# Designing a minibinder against RuvC

The target is the crossover junction endodeoxyribonuclease RuvC from Chloroflexota.

Target sequence: MMILGVDPGTIKMGYSLLEIQEGRMSLEDYGTVFLPAKMNIDMRLYQMHSHIMNMINIFRPECVCVEEPFLGSGSKQFVKSTLAIGQAQGAVLIAAASAKIPVSRYTPSKIKSSVVGYGNASKEAVQDVVFNLFGIKDSPSDDATDAIAIAVCHALSSRAQETIENRIIN

Starting binder sequence: MRRLRLSPEAREWLERNPYPKGGPHKLREINAFVAELLALIDDPEGQRRVSQAVISLMERKGGSVTLEDVVAAVEALQ

Predicted starting complex, target first:
Amino acid sequence: MMILGVDPGTIKMGYSLLEIQEGRMSLEDYGTVFLPAKMNIDMRLYQMHSHIMNMINIFRPECVCVEEPFLGSGSKQFVKSTLAIGQAQGAVLIAAASAKIPVSRYTPSKIKSSVVGYGNASKEAVQDVVFNLFGIKDSPSDDATDAIAIAVCHALSSRAQETIENRIIN
Amino acid sequence: MRRLRLSPEAREWLERNPYPKGGPHKLREINAFVAELLALIDDPEGQRRVSQAVISLMERKGGSVTLEDVVAAVEALQ
């Protein structure tokens, strides 16, 4: 089972390609795609969509995983950031739908609780677990690390669901 | 179509290629190389054309893309 985790922004996108085989997780690849910052937003979203389509065609993931947007009562700048992230996520959703690949969405607290064990964990705590879990030493970007955490959350959530289904008494 | 003009710094980066020769390269190696190149391009249309050339290359060659392929694709814009 191959999972594509995505942490999309309008200038850069974190991604992870996580393989699960016989209950073992392995990272096939991860990193950050940078979009030309001086292009208009419509062209940046189009190129992001093209990058996702290329990843889908190369790696044939069974699921695309993204973070669910957090709707906080923040400043005007926070609202603009949330809308821009929502636009970037839309490009990912369209790419997954066009390839007929299901999308799973996870809240920030669900991702943190799955990876670290509690929902209000710091970003550093999540990073430490991810780095130790896969032996990562090259200090990947925050976007890449977040994309890995999203994929791990999905992997752990699907294992739990399979266990429940296998134990159902009819 | 107007020829892409690269600064001396961008041209040096394109020629240096910090990764082992041959392939296939990891996607993160391709993306890291391209990210540094884009940061060295001041012209917005130049950034767009380089980024699009890499996207099109990946579409054609998929997982067999090498950094040498990326360099050749960018050089073809000059």
């Amino acid at each position: 089972m191959m999972i594509l985790g995505v942490d999309p922004g309008t200038i850069k996108m974190g991604y992870s390609l996580l393989e699960i085989q016989e209950g073992r997780m392995s990272l096939e690849d991860y990193g950050t795609v940078f979009l030309p910052a001086k292009m208009n937003i419509d062209m940046r979203l189009y190129q992001m969509h093209s990058h996702i389509m290329n990843m889908i065609n190369i790696f044939r993931p069974e699921c695309v995983c993204v973070e669910e947007p957090f709707l906080g009562s923040g400043s005007k700048q926070f609202v603009k950031s949330t809308l821009a992230i929502g636009q970037a996520q839309g490009a990912v959703l369209i790419a997954a739908a066009s390839a007929k690949i299901p999308v799973s969405r996870y809240t920030p607290s669900k991702i943190k609780s799955s990876v670290v064990g509690y929902g209000n964990a710091s970003k550093e705590a999540v990073q430490d677990v991810v780095f130790n879990l896969f032996g990562i030493k090259d200090s990947p970007s925050d976007d890449a690390t977040d994309a890995i955490a999203i994929a791990v959350c999905h992997a752990l959530s699907s294992r739990a669901q399979e266990t429940i289904e296998n134990r159902i008494i009819n | 179509m107007r020829r892409l003009r690269l600064s001396p710094e961008a041209r040096e980066w394109l020629e240096r290629n910090p990764y082992p020769k041959g392939g296939p390269h990891k996607l993160r190696e391709i993306n890291a190389f391209v990210a540094e190149l884009l940061a060295l391009i001041d012209d917005p249309e130049g950034q767009r054309r380089v980024s699009q050339a890499v996207i099109s290359l990946m579409e054609r060659k998929g997982g067999s893309v090498t950094l040498e392929d990326v360099v050749a694709a960018v050089e073809a814009l000059q």

All structures and outcomes here are computed predictions; none comes from a laboratory measurement.

## The binder's second and third helices

The first step, R28Q+S51A, alters both helices. Binder Arg28 forms a salt bridge with target Asp29 and lies against target Tyr30, while binder Ser51 touches target Pro36 and hydrogen-bonds to target Gln47. The calculation strongly disfavors the pair and gives no reliable pose. Removing a charge and a hydroxyl plausibly costs polar contacts, though either change could be responsible. The starting design remains the parent.

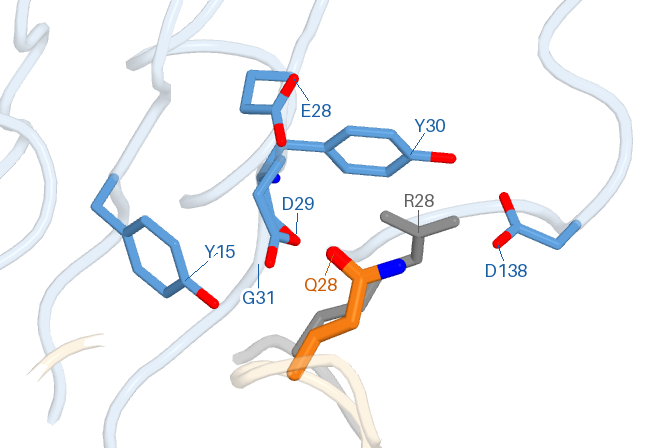
R28Q is overlaid on the parent's pose near target Tyr15, Asp29 and Tyr30, with the old side chain gray, the new one orange and target residues blue. Dashes in these pictures mark polar contacts in a single prediction; a bond that most other predictions lack is treated as absent in the text.

Next, A35I enlarges a second-helix alanine that rests on target Phe34. This too is heavily disfavored, and the binder cannot be placed with confidence. There may be too little room beside the aromatic ring for a branched side chain.

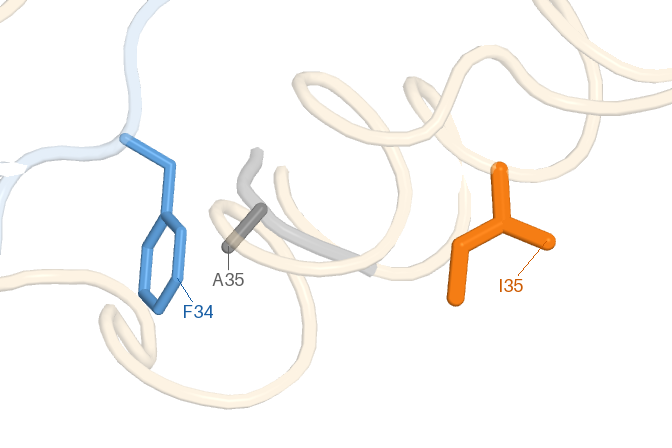
A35I is overlaid on the parent's pose beside target Phe34.

In D42Y+I55N, the loop residue being replaced, binder Asp42, hydrogen-bonds through its backbone to target Lys38. Binder Ile55, in the third helix, packs against target Gln47, Ser50 and His51. The variant is disfavored by a wide margin and has no dependable pose. A polar amide may be a poor substitute for isoleucine's packing surface, but the tyrosine could also be at fault.

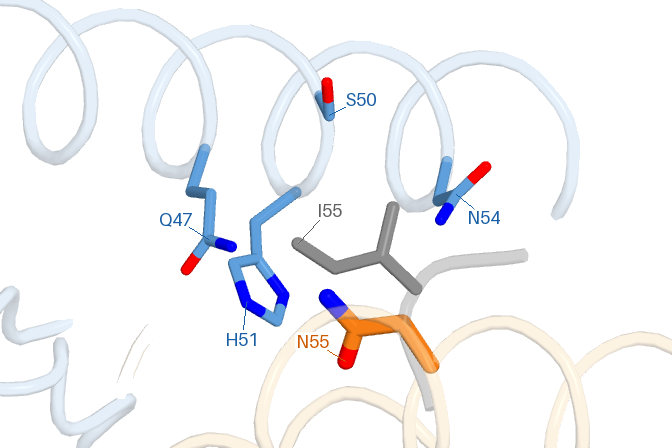
I55N is overlaid on the parent's pose among target Gln47, Ser50, His51 and Asn54.

A35G removes the binder methyl group that meets target Phe34. The calculation favors it, and it becomes the parent. Glycine only grazes the ring, but binder Asn31 now packs against target Val33, and binder Gln47 hydrogen-bonds to the backbone of target Ala37. The extra room probably lets the neighboring residues settle closer.

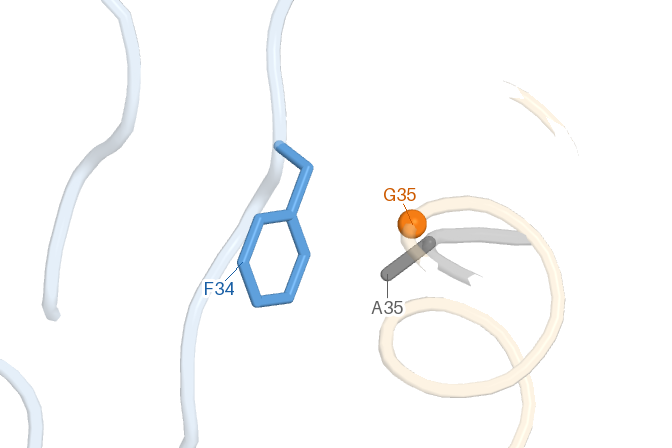
A35G is shown beside target Phe34.

L27I+S51N changes binder Leu27, which packs against target Tyr15 and Met55, and binder Ser51, beside target Pro36 and Gln47. The result is strongly disfavored. Binder Asn51 makes hydrogen bonds to target Gln47, His51 and the Phe34 backbone, yet binder Ile27 trades the leucine's packing partners for target Phe59. Branching close to the backbone may suit position 27 poorly enough to outweigh the new bonds.

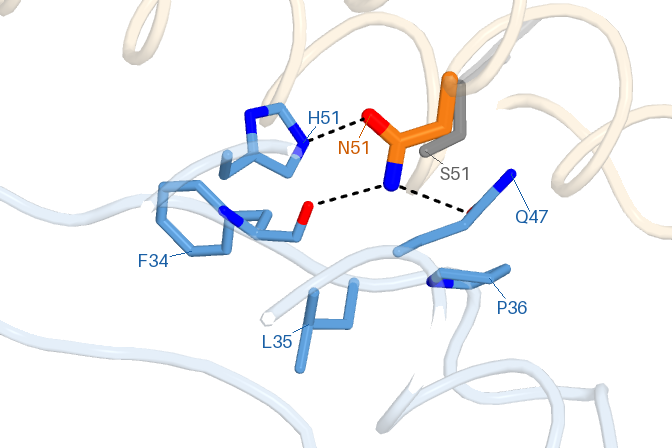
S51N is shown with target Phe34, Pro36, Gln47 and His51.

S51Q+G63R replaces the same serine, along with a binder loop glycine that scarcely reaches target Ile58. This combination is favored by the calculation and carried forward. Binder Gln51 hydrogen-bonds to target His51 and the Phe34 backbone. Binder Arg63 forms a salt bridge with target Glu28 and lies across target Ile58 and Phe59, and binder Leu27 gains contacts, although those gained with Gly35 disappear. Both longer side chains seem to reach useful partners, so neither can take sole credit.

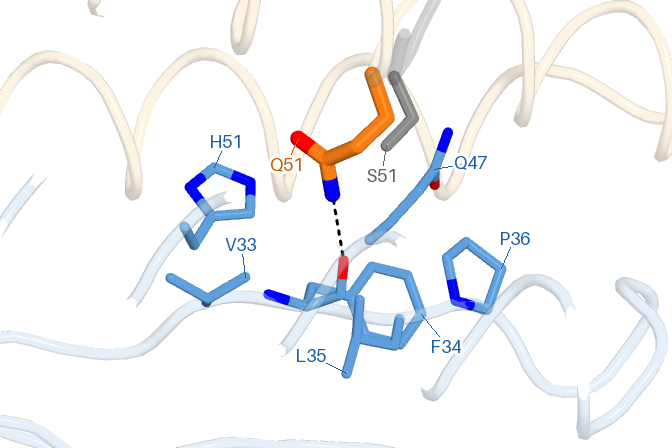
S51Q is shown with target Phe34, Pro36, Gln47 and His51.

## Contacts around target Tyr15 and Asn54

The following step is L27M+R28F+L38Q+I55V. In the parent, Leu27 packs against target Tyr15, Asp29 and Phe59, and Arg28 pairs with target Asp29 and Asp138. Binder Leu38 covers target Phe34 and Pro36, while binder Ile55 sits against the target helix bearing His51. The calculation weighs heavily against the variant, finding no credible pose. Phenylalanine cannot replace the salt bridges, which is one likely cost among several.

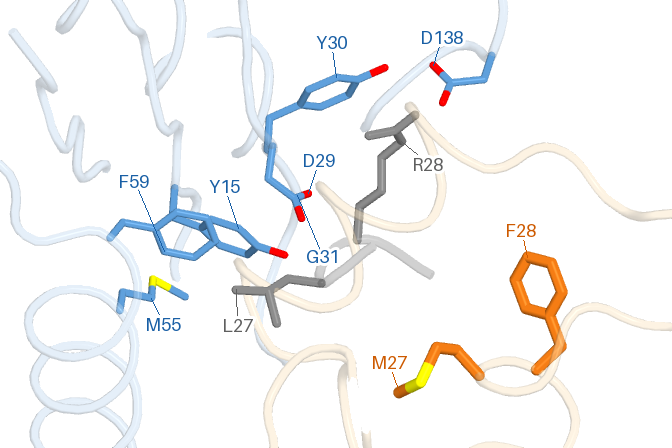
R28F and L27M are overlaid on the parent's pose near target Tyr15, Asp29, Phe59 and Asp138.

L27M+R28W+P44G+I55S revisits three of those sites and adds binder Pro44, which touches target Lys38 and Met39. Again the design is sharply disfavored and its placement uncertain. The arginine's charge is gone, and glycine and serine offer little packing surface, but these effects cannot be separated.

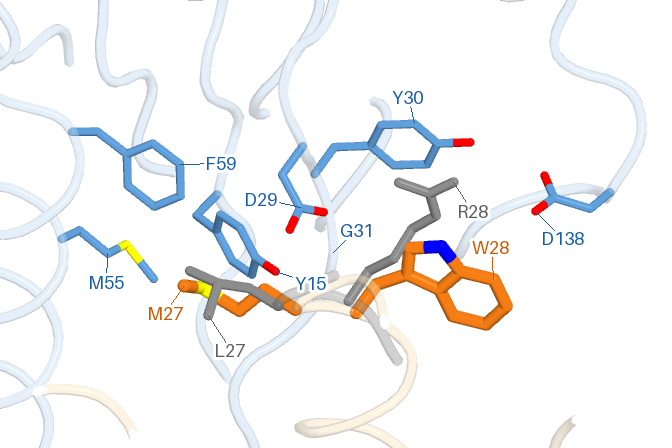
L27M and R28W are shown with target Tyr15, Asp29, Phe59 and Asp138.

E59A trims a third-helix glutamate that only brushes target Asn54. The calculation is indifferent, so the parent stays. Alanine brushes the same residue, suggesting that the carboxylate contributes little.

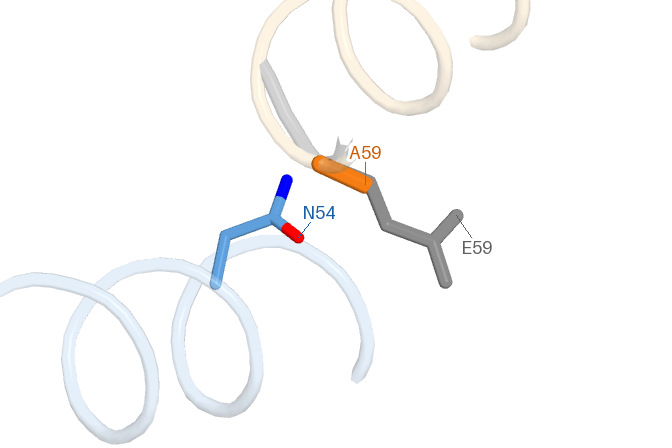
E59A is shown beside target Asn54.

That change returns in M58I+E59A+L67M+A72R. Binder Met58 lightly touches target His51, Asn54 and Ile58, whereas binder Leu67 and Ala72, in the fourth helix, have no lasting target contact. The set is favored and becomes the new parent. Binder Ile58 now packs against target Asn54, while binder Arg63 loses its contact with target Ile58. The firmer packing may help, but Met67 and Arg72, though still off the interface, could act through the binder's fold.

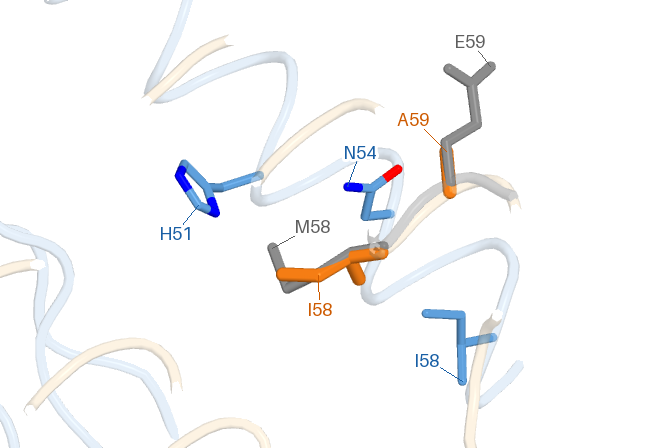
M58I and E59A are shown with target His51, Asn54 and Ile58.

## The target's Pro36 loop and the surfaces flanking it

Q47V puts a small hydrophobic residue where the binder's glutamine lies against target Pro36 and Met39. It is neither favored nor disfavored, and is not kept. Valine retains both contacts and adds target Lys38, whose hydrogen bond shifts from the backbone of binder Asp42 to that of binder Ile41. Binder Leu38 and Pro44 lose some packing, so gains and losses appear to cancel.

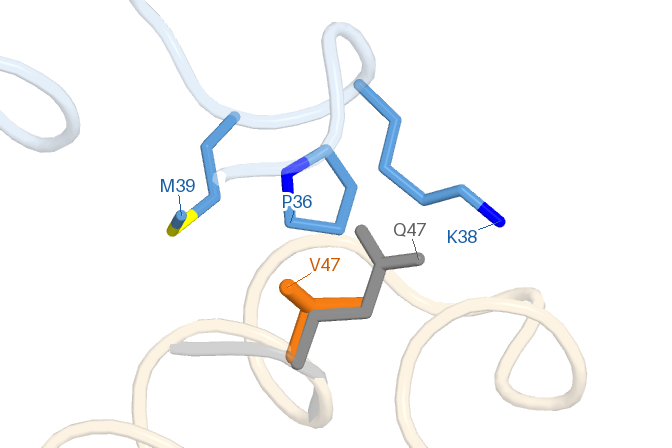
Q47V is shown with target Pro36, Lys38 and Met39.

G35A+I55L restores the binder methyl group facing target Phe34 and swaps the isoleucine on target Gln47, Ser50 and His51 for its isomer. The calculation rates this about level with the parent, which is retained. Binder Ala35 packs on the ring again, and binder Leu55 keeps the isoleucine's partners. Glycine's earlier advantage may therefore depend on its surroundings, or the leucine may offset its loss.

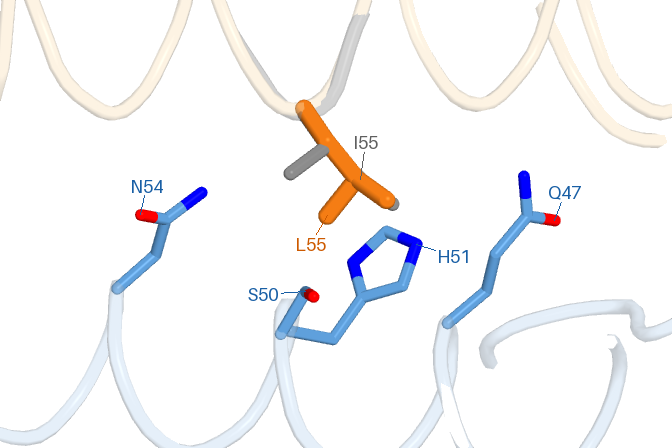
I55L is shown among target Gln47, Ser50, His51 and Asn54.

K26L+R48Q removes two positive charges. Binder Lys26 makes a salt bridge and a hydrogen bond with target Glu28, and binder Arg48 packs against target Met39 and Met43. The calculation disfavors the pair. Binder Gln48 preserves the arginine's contacts, but binder Leu26 keeps only its packing against target Asp29. The lost bonds to Glu28 are the likelier cause, though other contacts shift as well.

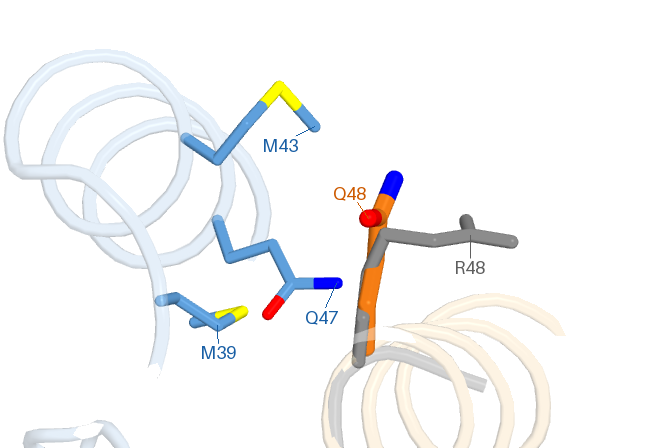
R48Q is shown with target Met39, Met43 and Gln47.

L27V shortens the binder leucine that lies against target Tyr15, Asp29 and Phe59. On its own, this change is strongly disfavored. Valine packs against target Ile58 and Phe59 and loses the backbone hydrogen bonds to target Tyr15 and Asp29. Binder Lys26 also loses its salt bridge, and binder Asn31 its bond to target Tyr15. As with isoleucine, a branch near the backbone seems to unseat this end of the helix.

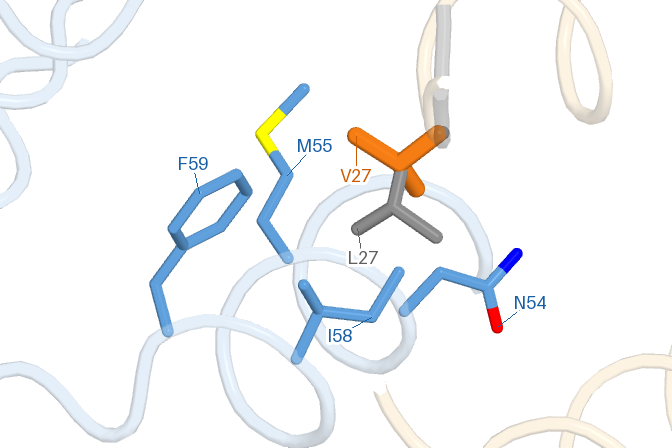
L27V is shown near target Asn54, Met55, Ile58 and Phe59, with the parent overlaid on the new pose.

Q52R+G62F enlarges binder Gln52, which hydrogen-bonds to target Gln47, and binder Gly62, a loop residue just within reach of target Ile58. The calculation comes down firmly against it and yields no trustworthy pose. Either large side chain might crowd the target, or the loop might need glycine's flexibility.

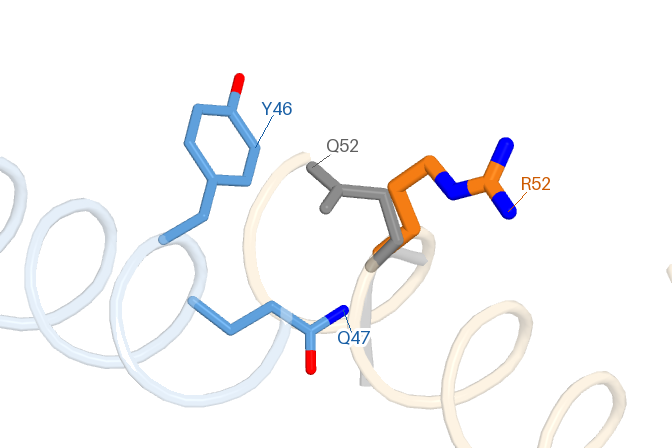
Q52R is overlaid on the parent's pose near target Tyr46 and Gln47.

Q52E turns that same hydrogen-bonding amide into a carboxylate of similar size. The outcome is essentially neutral, and the parent stands. Glutamate makes only faint contact with target Gln47, so the hydrogen bond appears dispensable.

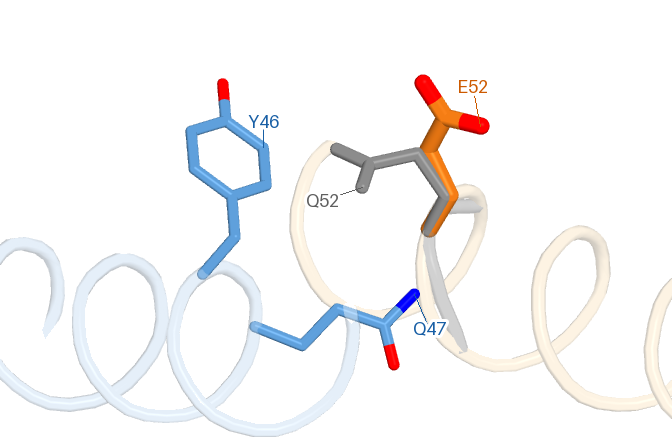
Q52E is shown near target Tyr46 and Gln47.

L27E+N31D+Q47K+R48Y alters two patches. Binder Leu27 and Asn31 both engage target Tyr15, while binder Gln47 and Arg48 between them cover target Pro36, Met39 and Met43. The variant is strongly disfavored by the calculation, with no well-defined pose. New negative charges near target Glu28 and Asp29 may be repelled, as may a lysine near target Lys38, but no single change is isolated.

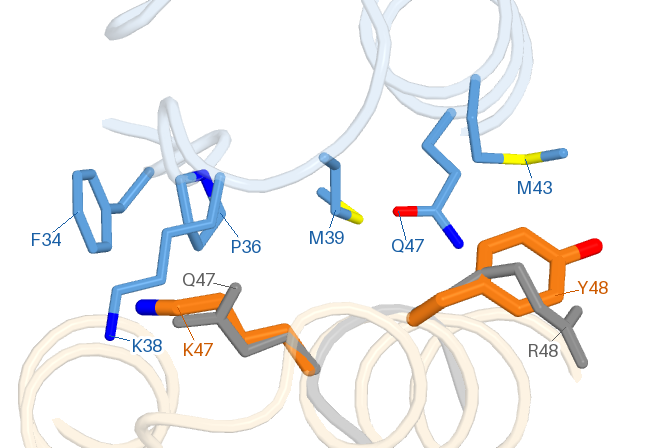
R48Y and Q47K are overlaid on the parent's pose near target Pro36, Lys38, Met39 and Met43.

## What the target asks of a binder

The best design carries A35G+S51Q+M58I+E59A+G63R+L67M+A72R. The calculation strongly favors it over the starting binder and predicts its interface with confidence.

Final sequence: MRRLRLSPEAREWLERNPYPKGGPHKLREINAFVGELLALIDDPEGQRRVQQAVISLIARKGRSVTMEDVVRAVEALQ

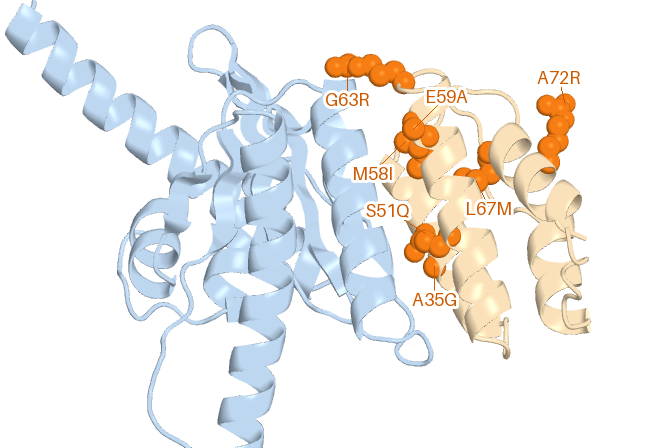
The final complex is shown with the target pale blue, the binder pale orange and side chains that differ from the start as orange spheres.

The predictions favor positive charge facing the target's acidic residues: binder Lys26 and Arg63 at target Glu28, and binder Arg28 near target Asp29 and Asp138. The clearest single preference is for leucine over valine at binder position 27, against target Tyr15 and Phe59, with binder Asn31 hydrogen-bonding to the same tyrosine.

Opposite target Phe34, they favor glycine or alanine at binder position 35. Along the target helix, the preferred designs have glutamine at binder position 51, isoleucine or leucine at 55, and isoleucine at 58, although these preferences come from combined changes. Binder Leu38, Pro44 and Arg48 supply packing from target Phe34 to Met43, while binder positions 47, 52 and 59 tolerate the substitutions tried singly.

The predictions argue against bulk at binder position 35 and branching near the backbone at 27. With less certainty, they also discourage removing the positive charges at 26 and 28, adding acids nearby, or placing a polar residue at 55.